# Editing a minibinder against thiogalactoside acetyltransferase

The target is thiogalactoside acetyltransferase from Eubacteriales.

Target sequence: MMNESNVVIDNSSIVEHKMISPLGSLAVGKECVINGELVCTTGSIVIGNYVVINQNTRIFSADKIIIKDNVMISWGCNIVDSNMHSMHSADRLRDTQTAREAIRTNTMGQNIDYSNIISKPIVIKENAWIGFNAIIMKGVTIGRGSIVGAGSVVTKDIPDYAVVAGNPAKIIKYTD

Starting binder: SKYDFTKAEDIEKYLNYAIEEAKTEENKEALKETKKQFYILVAQGMNQAMKFDMVQMINVFLN

A model of the two together, with the target as the first chain:
Amino acid sequence: MMNESNVVIDNSSIVEHKMISPLGSLAVGKECVINGELVCTTGSIVIGNYVVINQNTRIFSADKIIIKDNVMISWGCNIVDSNMHSMHSADRLRDTQTAREAIRTNTMGQNIDYSNIISKPIVIKENAWIGFNAIIMKGVTIGRGSIVGAGSVVTKDIPDYAVVAGNPAKIIKYTD
Amino acid sequence: SKYDFTKAEDIEKYLNYAIEEAKTEENKEALKETKKQFYILVAQGMNQAMKFDMVQMINVFLN
Repeated sequence: MMNESNVVIDNSSIVEHKMISPLGSLAVGKECVINGELVCTTGSIVIGNYVVINQNTRIFSADKIIIKDNVMISWGCNIVDSNMHSMHSADRLRDTQTAREAIRTNTMGQNIDYSNIISKPIVIKENAWIGFNAIIMKGVTIGRGSIVGAGSVVTKDIPDYAVVAGNPAKIIKYTD
Repeated sequence: SKYDFTKAEDIEKYLNYAIEEAKTEENKEALKETKKQFYILVAQGMNQAMKFDMVQMINVFLN
């Protein structure tokens, strides 16, 4: 398992799938079980203690994604703090050409120009529960103890203890 | 009891019951979306942990 200066995983935690570039970072606290995929291009992922992230979930950071203690993320979620690519077609053409060269030369991430990618941090606060196949968009804060219903697309901050559902997600009720 | 949640078909029956019994239109819509996600998971294969988690998600919107 890769244990470099930009990747710090507590010995009590299990992380099955990660792809962390030299420009990114990953920190994982105690007693986590992470079967989803953790990807950092230019960003960081910081995971607290007692976090469960189930299989087929992808967490992709170009800026910063913070997942606090006791968060449960179900299967098939996508948590992405960026638009992934520029809205400008010329930039996207260059990115595909750069990716092809990177694969050929094994230099992934080194020649990609990230300057036109829009990103905003995501924070998932303590005890939140993210349901099956949910999507969390850039810049969103998921409140403490909140529940995101299956298939929801969360585009705005979720208050503490809120239960949300839908695309776009809306508050249905509160747990407390 | 009435449902054997180790069986996907009984989870589907429970979903249908929950949709009919939902207390608000917002809960009913959330359950209908949950049902769509259930069919996606069935097509991909559901293990017992996923089945348990699905039942708990249904209960969030039924109650």

All structures and effects described here come from computation, not from experiment.

## Design 1: D53N, M57F, V60Y

The starting binder is the first template, and these edits fall on its helix 3. D53 hydrogen-bonds to target S74 and contacts W75 and F132. M57 lies against target W129 and G149, while V60 meets W129 and I147 and forms a backbone hydrogen bond with K173.

The combination is predicted to be very harmful, and no reliable binding arrangement emerges. Two added aromatic rings may crowd the surface around target W129.

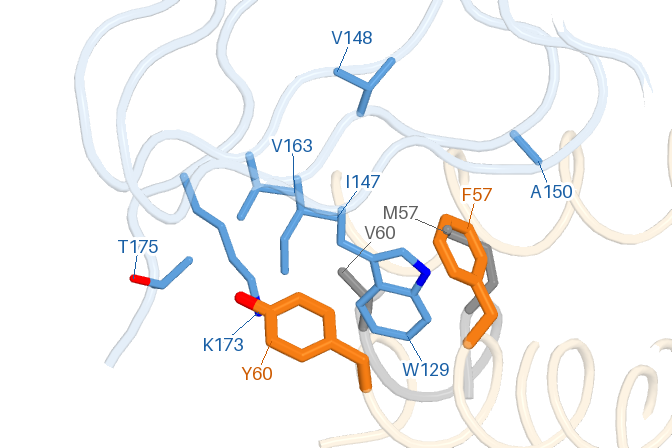
M57F and V60Y near target W129, I147 and V163, with old side chains gray, new ones orange and target residues blue. Throughout, dashed lines are the polar contacts of just the one model drawn; the discussion ignores those that don't recur across predictions.

## Design 2: Q37D, A49L, N63R

Binder Q37, on helix 2, hydrogen-bonds to target N133 and contacts A150 and G151. A49, on helix 3, rests against target W75, and the terminal N63 grazes K173.

These edits are also predicted to be very harmful, leaving the binder's placement uncertain. Aspartate may be costly to bury at 37, or leucine may be too large beside target W75.

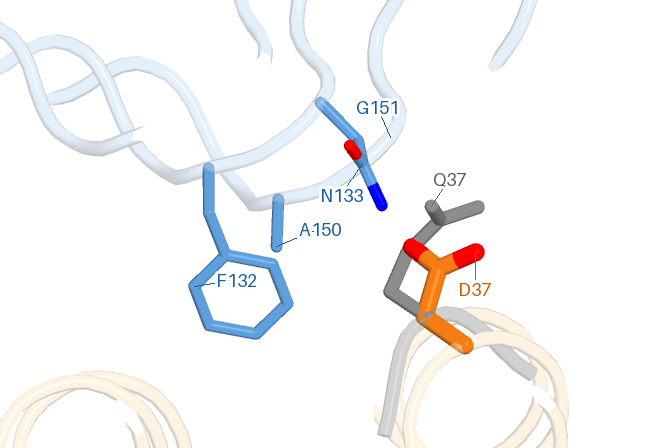
Q37D beside target F132, N133, A150 and G151.

## Design 3: Q37S, L41F

Both edits lie on helix 2, where Q37 bonds to target N133 and L41 leans on target F132.

The pair is predicted to be harmful. S37 keeps the hydrogen bond but loses target A150 and G151, while binder T34 picks up A150. F41 spreads across target W75, F132 and N133. Its wider reach may not compensate for the surface that serine leaves uncovered.

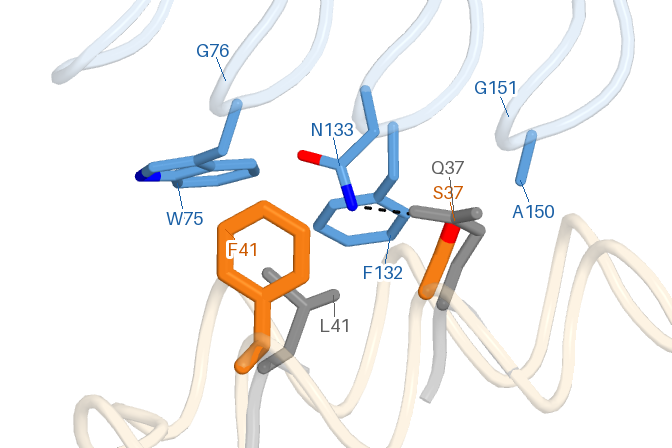
Q37S and L41F with target W75, F132, N133 and A150.

## Design 4: N27Y, Q56M

Binder N27, on helix 2, only brushes target I172. Q56, on helix 3, lies against target W129.

The predicted effect is harmful. Y27 now contacts target I172 and K173, M56 stays on W129, and binder F61 gains I172. These added contacts do not explain the setback.

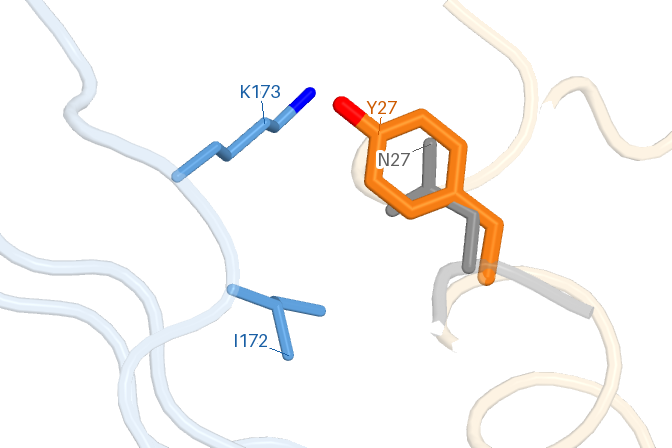
N27Y next to target I172 and K173.

## Design 5: E26K, N27T, L41A

On helix 2, E26 contacts target I172, N27 skims it, and L41 covers part of target F132.

Together the edits are predicted to be harmful. K26 and T27 behave much like their predecessors, but A41 leaves target F132 and only grazes W75. Binder M50 and D53 also lose F132 as Q37 and M57 gain it, and M54 replaces A49 against W75. Removing leucine may unsettle this aromatic patch, and lysine may be unwelcome near target K170.

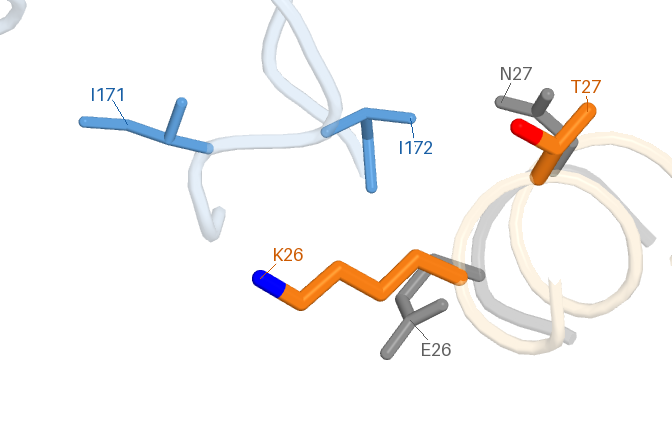
E26K and N27T by target I171 and I172.

## Design 6: E33L, Q37V

Binder E33, on helix 2, has only marginal contact with target A150 and G151. One turn along, Q37 touches both and hydrogen-bonds to N133.

This pair is predicted to be helpful, and the design becomes the template. L33 settles against target G151 and G166, and V37 against F132, N133 and A150. Glycine and alanine leave shallow surfaces that nonpolar side chains can cover closely. That fit probably outweighs the lost hydrogen bonds from position 37 to target N133 and from binder D53 to target S74.

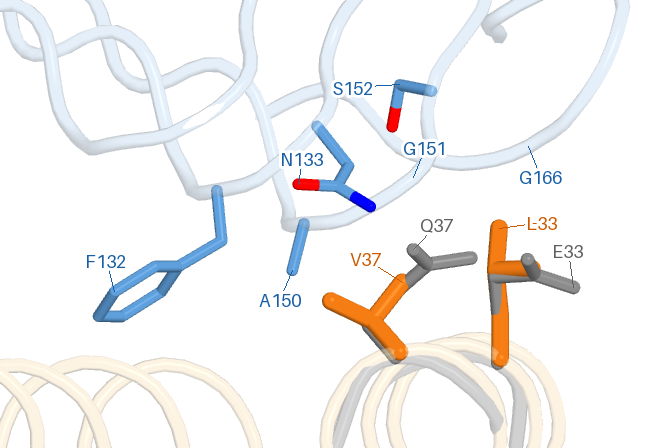
E33L and Q37V with target F132, N133, A150, G151 and G166.

## Design 7: L33S, M50R, N63H

The template's L33 covers target G151 and G166. M50, on helix 3, touches both W75 and F132 of the target, and N63 sits at the fringe of K173.

The set is predicted to be very harmful, with no dependable model of the complex. Serine removes most of the nonpolar side chain at 33, and arginine brings charge to an aromatic patch. Either could be responsible.

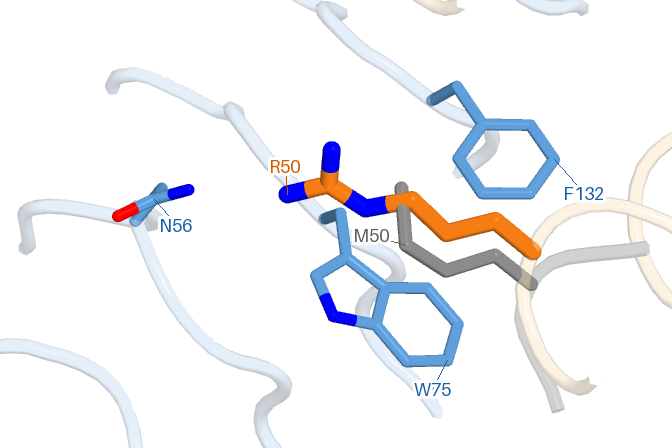
M50R near target N56, W75 and F132.

## Design 8: A30P, N47T

Binder A30, within helix 2, lightly touches target A165. N47, in the loop before helix 3, grazes target W75.

The edits are predicted to be harmful. P30 meets target A165 and I172, but binder E26 loses I172 and T47 holds no lasting contact. Proline cannot donate a backbone hydrogen bond, so it may distort the helix.

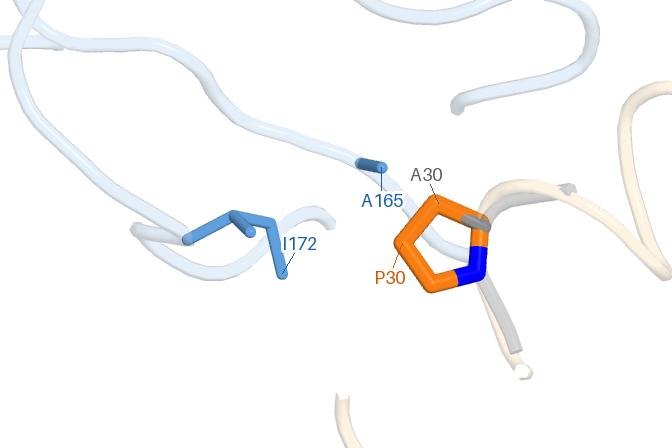
A30P beside target A165 and I172.

## Design 9: E26D, F52P

Binder E26 rests on target I172, while F52, on helix 3, makes no consistent contact with the target.

The change is predicted to be helpful, and both edits enter the template. D26 keeps target I172 and adds a salt bridge to K170, perhaps because the shorter side chain positions its charge better. P52 remains off the interface. The salt bridge is the visible explanation, though an effect of proline on the binder's shape cannot be excluded.

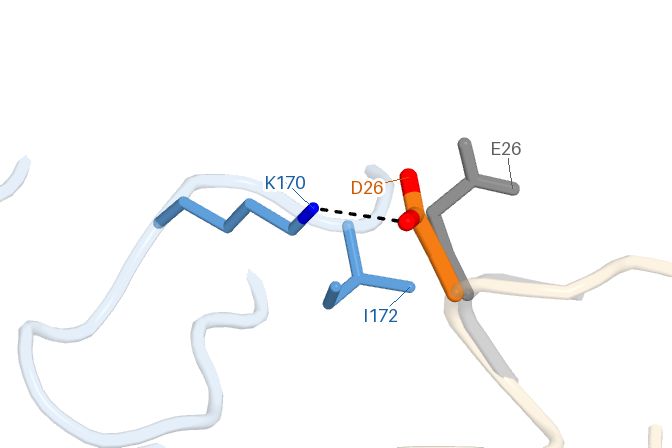
E26D with target K170 and I172.

## Design 10: V37M, N47W, M57Y

The template's V37 contacts target F132, N133 and A150. N47 brushes target W75, and M57 lies over W129 and G149.

Enlarging all three is predicted to be very harmful. M37 adds target G151, and Y57 adds F132 and A150, hydrogen-bonding to the backbone of A150. W47 finds no stable partner. Binder T34, V60 and F61 gain contacts, but L33 loses target G166 and D53 loses W75 and F132. The extra bulk may shift the helices out of their earlier fit.

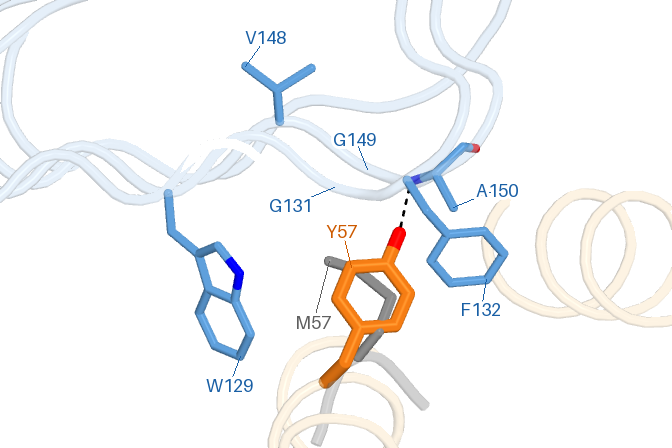
M57Y among target W129, F132, G149 and A150.

## Design 11: V37T, L41V

Binder V37 and L41, a turn apart, both lean on target F132, with V37 also reaching N133 and A150.

These modest substitutions are predicted to be harmful. T37 keeps the same partners, but V41 only skims target F132 and N133. Binder D53 regains its hydrogen bond to target S74, without rescuing the design. Valine is probably too short at 41, and threonine's hydroxyl makes no hydrogen bond to the target to repay its burial.

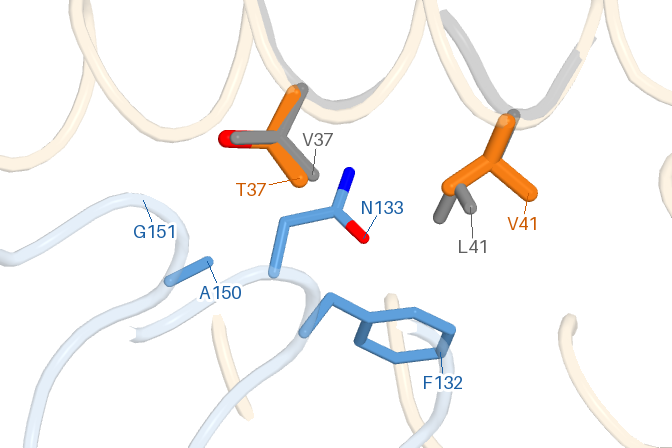
V37T and L41V near target F132, N133, A150 and G151.

## Design 12: A30K, A49I

Both alanines face the target, with A30 just reaching A165 and A49 lying against W75.

Replacing them is predicted to be very harmful, and the binder finds no convincing position. As with leucine in design 2, a larger residue at 49 may hold helix 3 away from target W75, though lysine at 30 could also contribute.

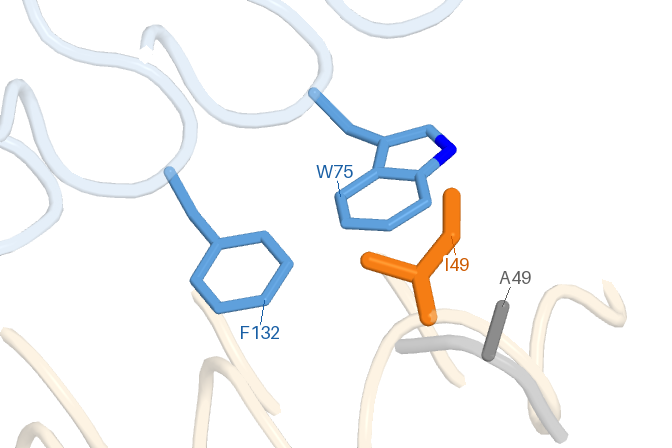
A49I beside target W75 and F132, with the variant overlaid on the earlier design's pose.

## Design 13: L33V, N47L, M54L

Binder L33 spans target G151 and G166, N47 is at the edge of W75, and M54, on helix 3, contacts F132.

The predicted result is very harmful. V33 no longer reaches target G166, L47 has no persistent contact, and L54 stays on F132. Target W75 trades binder A49 and D53 for I40, L41 and Q44, while binder V60 loses target W129. This suggests that helix 3 has slipped, possibly in response to branching at 54 or shortening at 33.

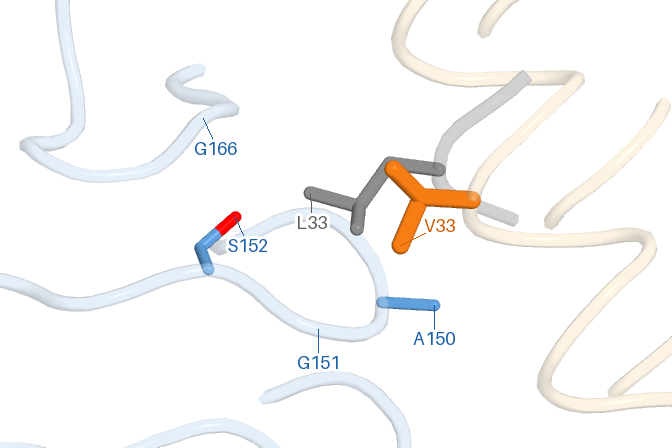
L33V near target A150, G151, S152 and G166.

## Design 14: A49Y, M50L

Binder A49 and M50 both sit against target W75, and M50 extends to F132.

This pair is predicted to be very harmful. Y49 fails to engage the target, and L50 retains only a faint touch on F132. Binder M46 moves onto target W75, while D53 loses W75 and V60 loses W129. A small residue beside a flexible methionine seems to fit here better than a ring beside a branched chain.

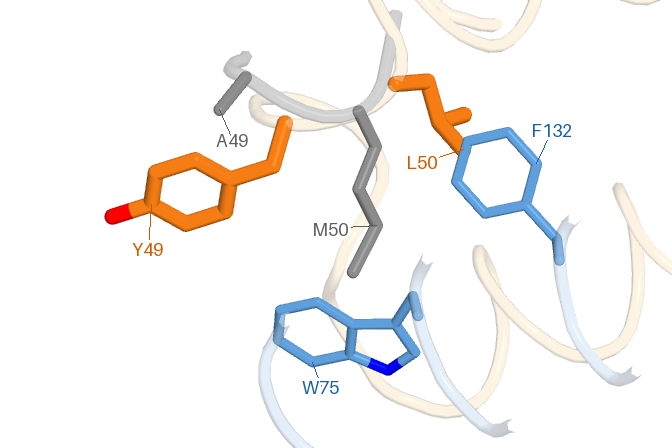
A49Y and M50L by target W75 and F132.

## Design 15: D26W, D53N

Binder D26 forms the salt bridge to target K170 and touches I172. D53 lies against target W75 and F132.

Removing both negative charges is predicted to be harmful. W26 still contacts K170 and I172 but cannot form a salt bridge, and N53 keeps the aspartate's partners. The missing charge pair is the likeliest cause.

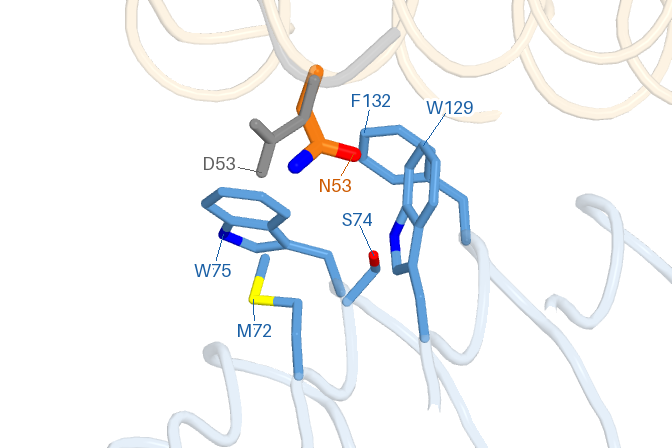
D53N among target S74, W75, W129 and F132.

## Design 16: V37N, L41V, N63F

Binder V37 covers target F132, N133 and A150, L41 adjoins F132, and N63 makes glancing contact with K173.

The combination is predicted to be very harmful, and no trustworthy complex results. Design 11 shares L41V and suffers less, which points to asparagine at 37 or phenylalanine at 63. Polarity at 37 would be consistent with the setbacks involving aspartate, serine and threonine there.

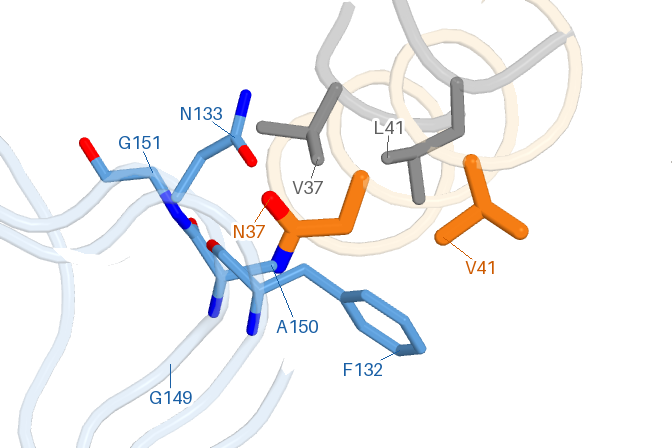
V37N and L41V near target F132, N133 and A150, with the variant superimposed on the earlier design's pose.

## Design 17: N27S, D53E, N63H

Binder N27 and N63 lightly touch target I172 and K173, respectively. D53 contacts target W75 and F132 without a hydrogen bond to S74.

These edits are predicted to be helpful and are carried forward. E53 hydrogen-bonds to target S74 and W129 and lies against W129 and F132. Binder V60 gains target V163, and F61 gains I172. S27 and H63 remain peripheral, so glutamate's longer reach is the most plausible reason, although it is not tested alone.

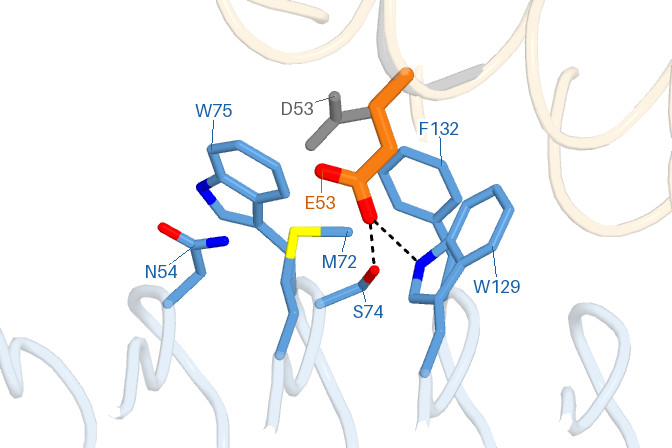
D53E with target S74, W75, W129 and F132.

## What this target wants from a binder

Design 17 is the best overall, with a confidently modelled interface and a large predicted improvement over the start. It carries E26D, N27S, E33L, Q37V, F52P, D53E and N63H.

Final binder: SKYDFTKAEDIEKYLNYAIEEAKTEDSKEALKLTKKVFYILVAQGMNQAMKPEMVQMINVFLH

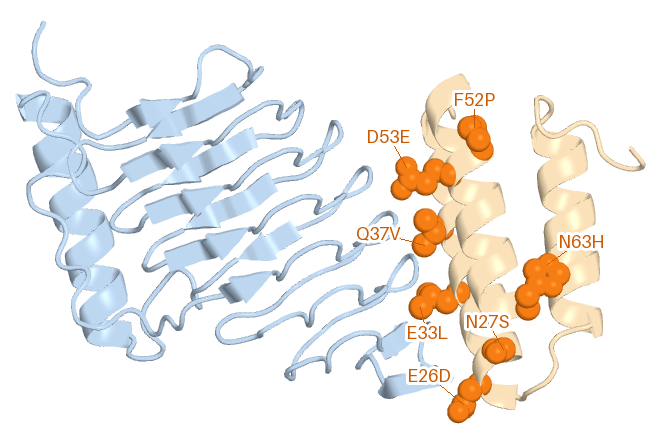
The whole final complex, with the target pale blue, the binder pale orange and side chains that differ from the start as orange spheres.

Every design combines edits, so preferences at individual positions are inferences. On helix 2, the predictions favor leucine at 33 over target G151 and G166, compact nonpolar valine at 37 against F132, N133 and A150, and leucine at 41 on F132. On helix 3, they favor alanine at 49 against target W75, with methionines at 50, 54 and 57 along W75, F132 and W129. Binder V60 and F61 continue this nonpolar face across target I147, V163, A165 and I172, and the backbone of V60 bonds to K173.

Acidic side chains are favored where they reach a partner: aspartate at 26 for target K170, and glutamate at 53 for target S74 and W129.

The predictions argue against enlarging 49, placing aromatic rings at 57, shortening 33 or 41, putting polar residues at 37, and removing the negative charge at 26. Added bulk often brings new contacts without improving the design, so a close fit appears to matter more than a wide reach.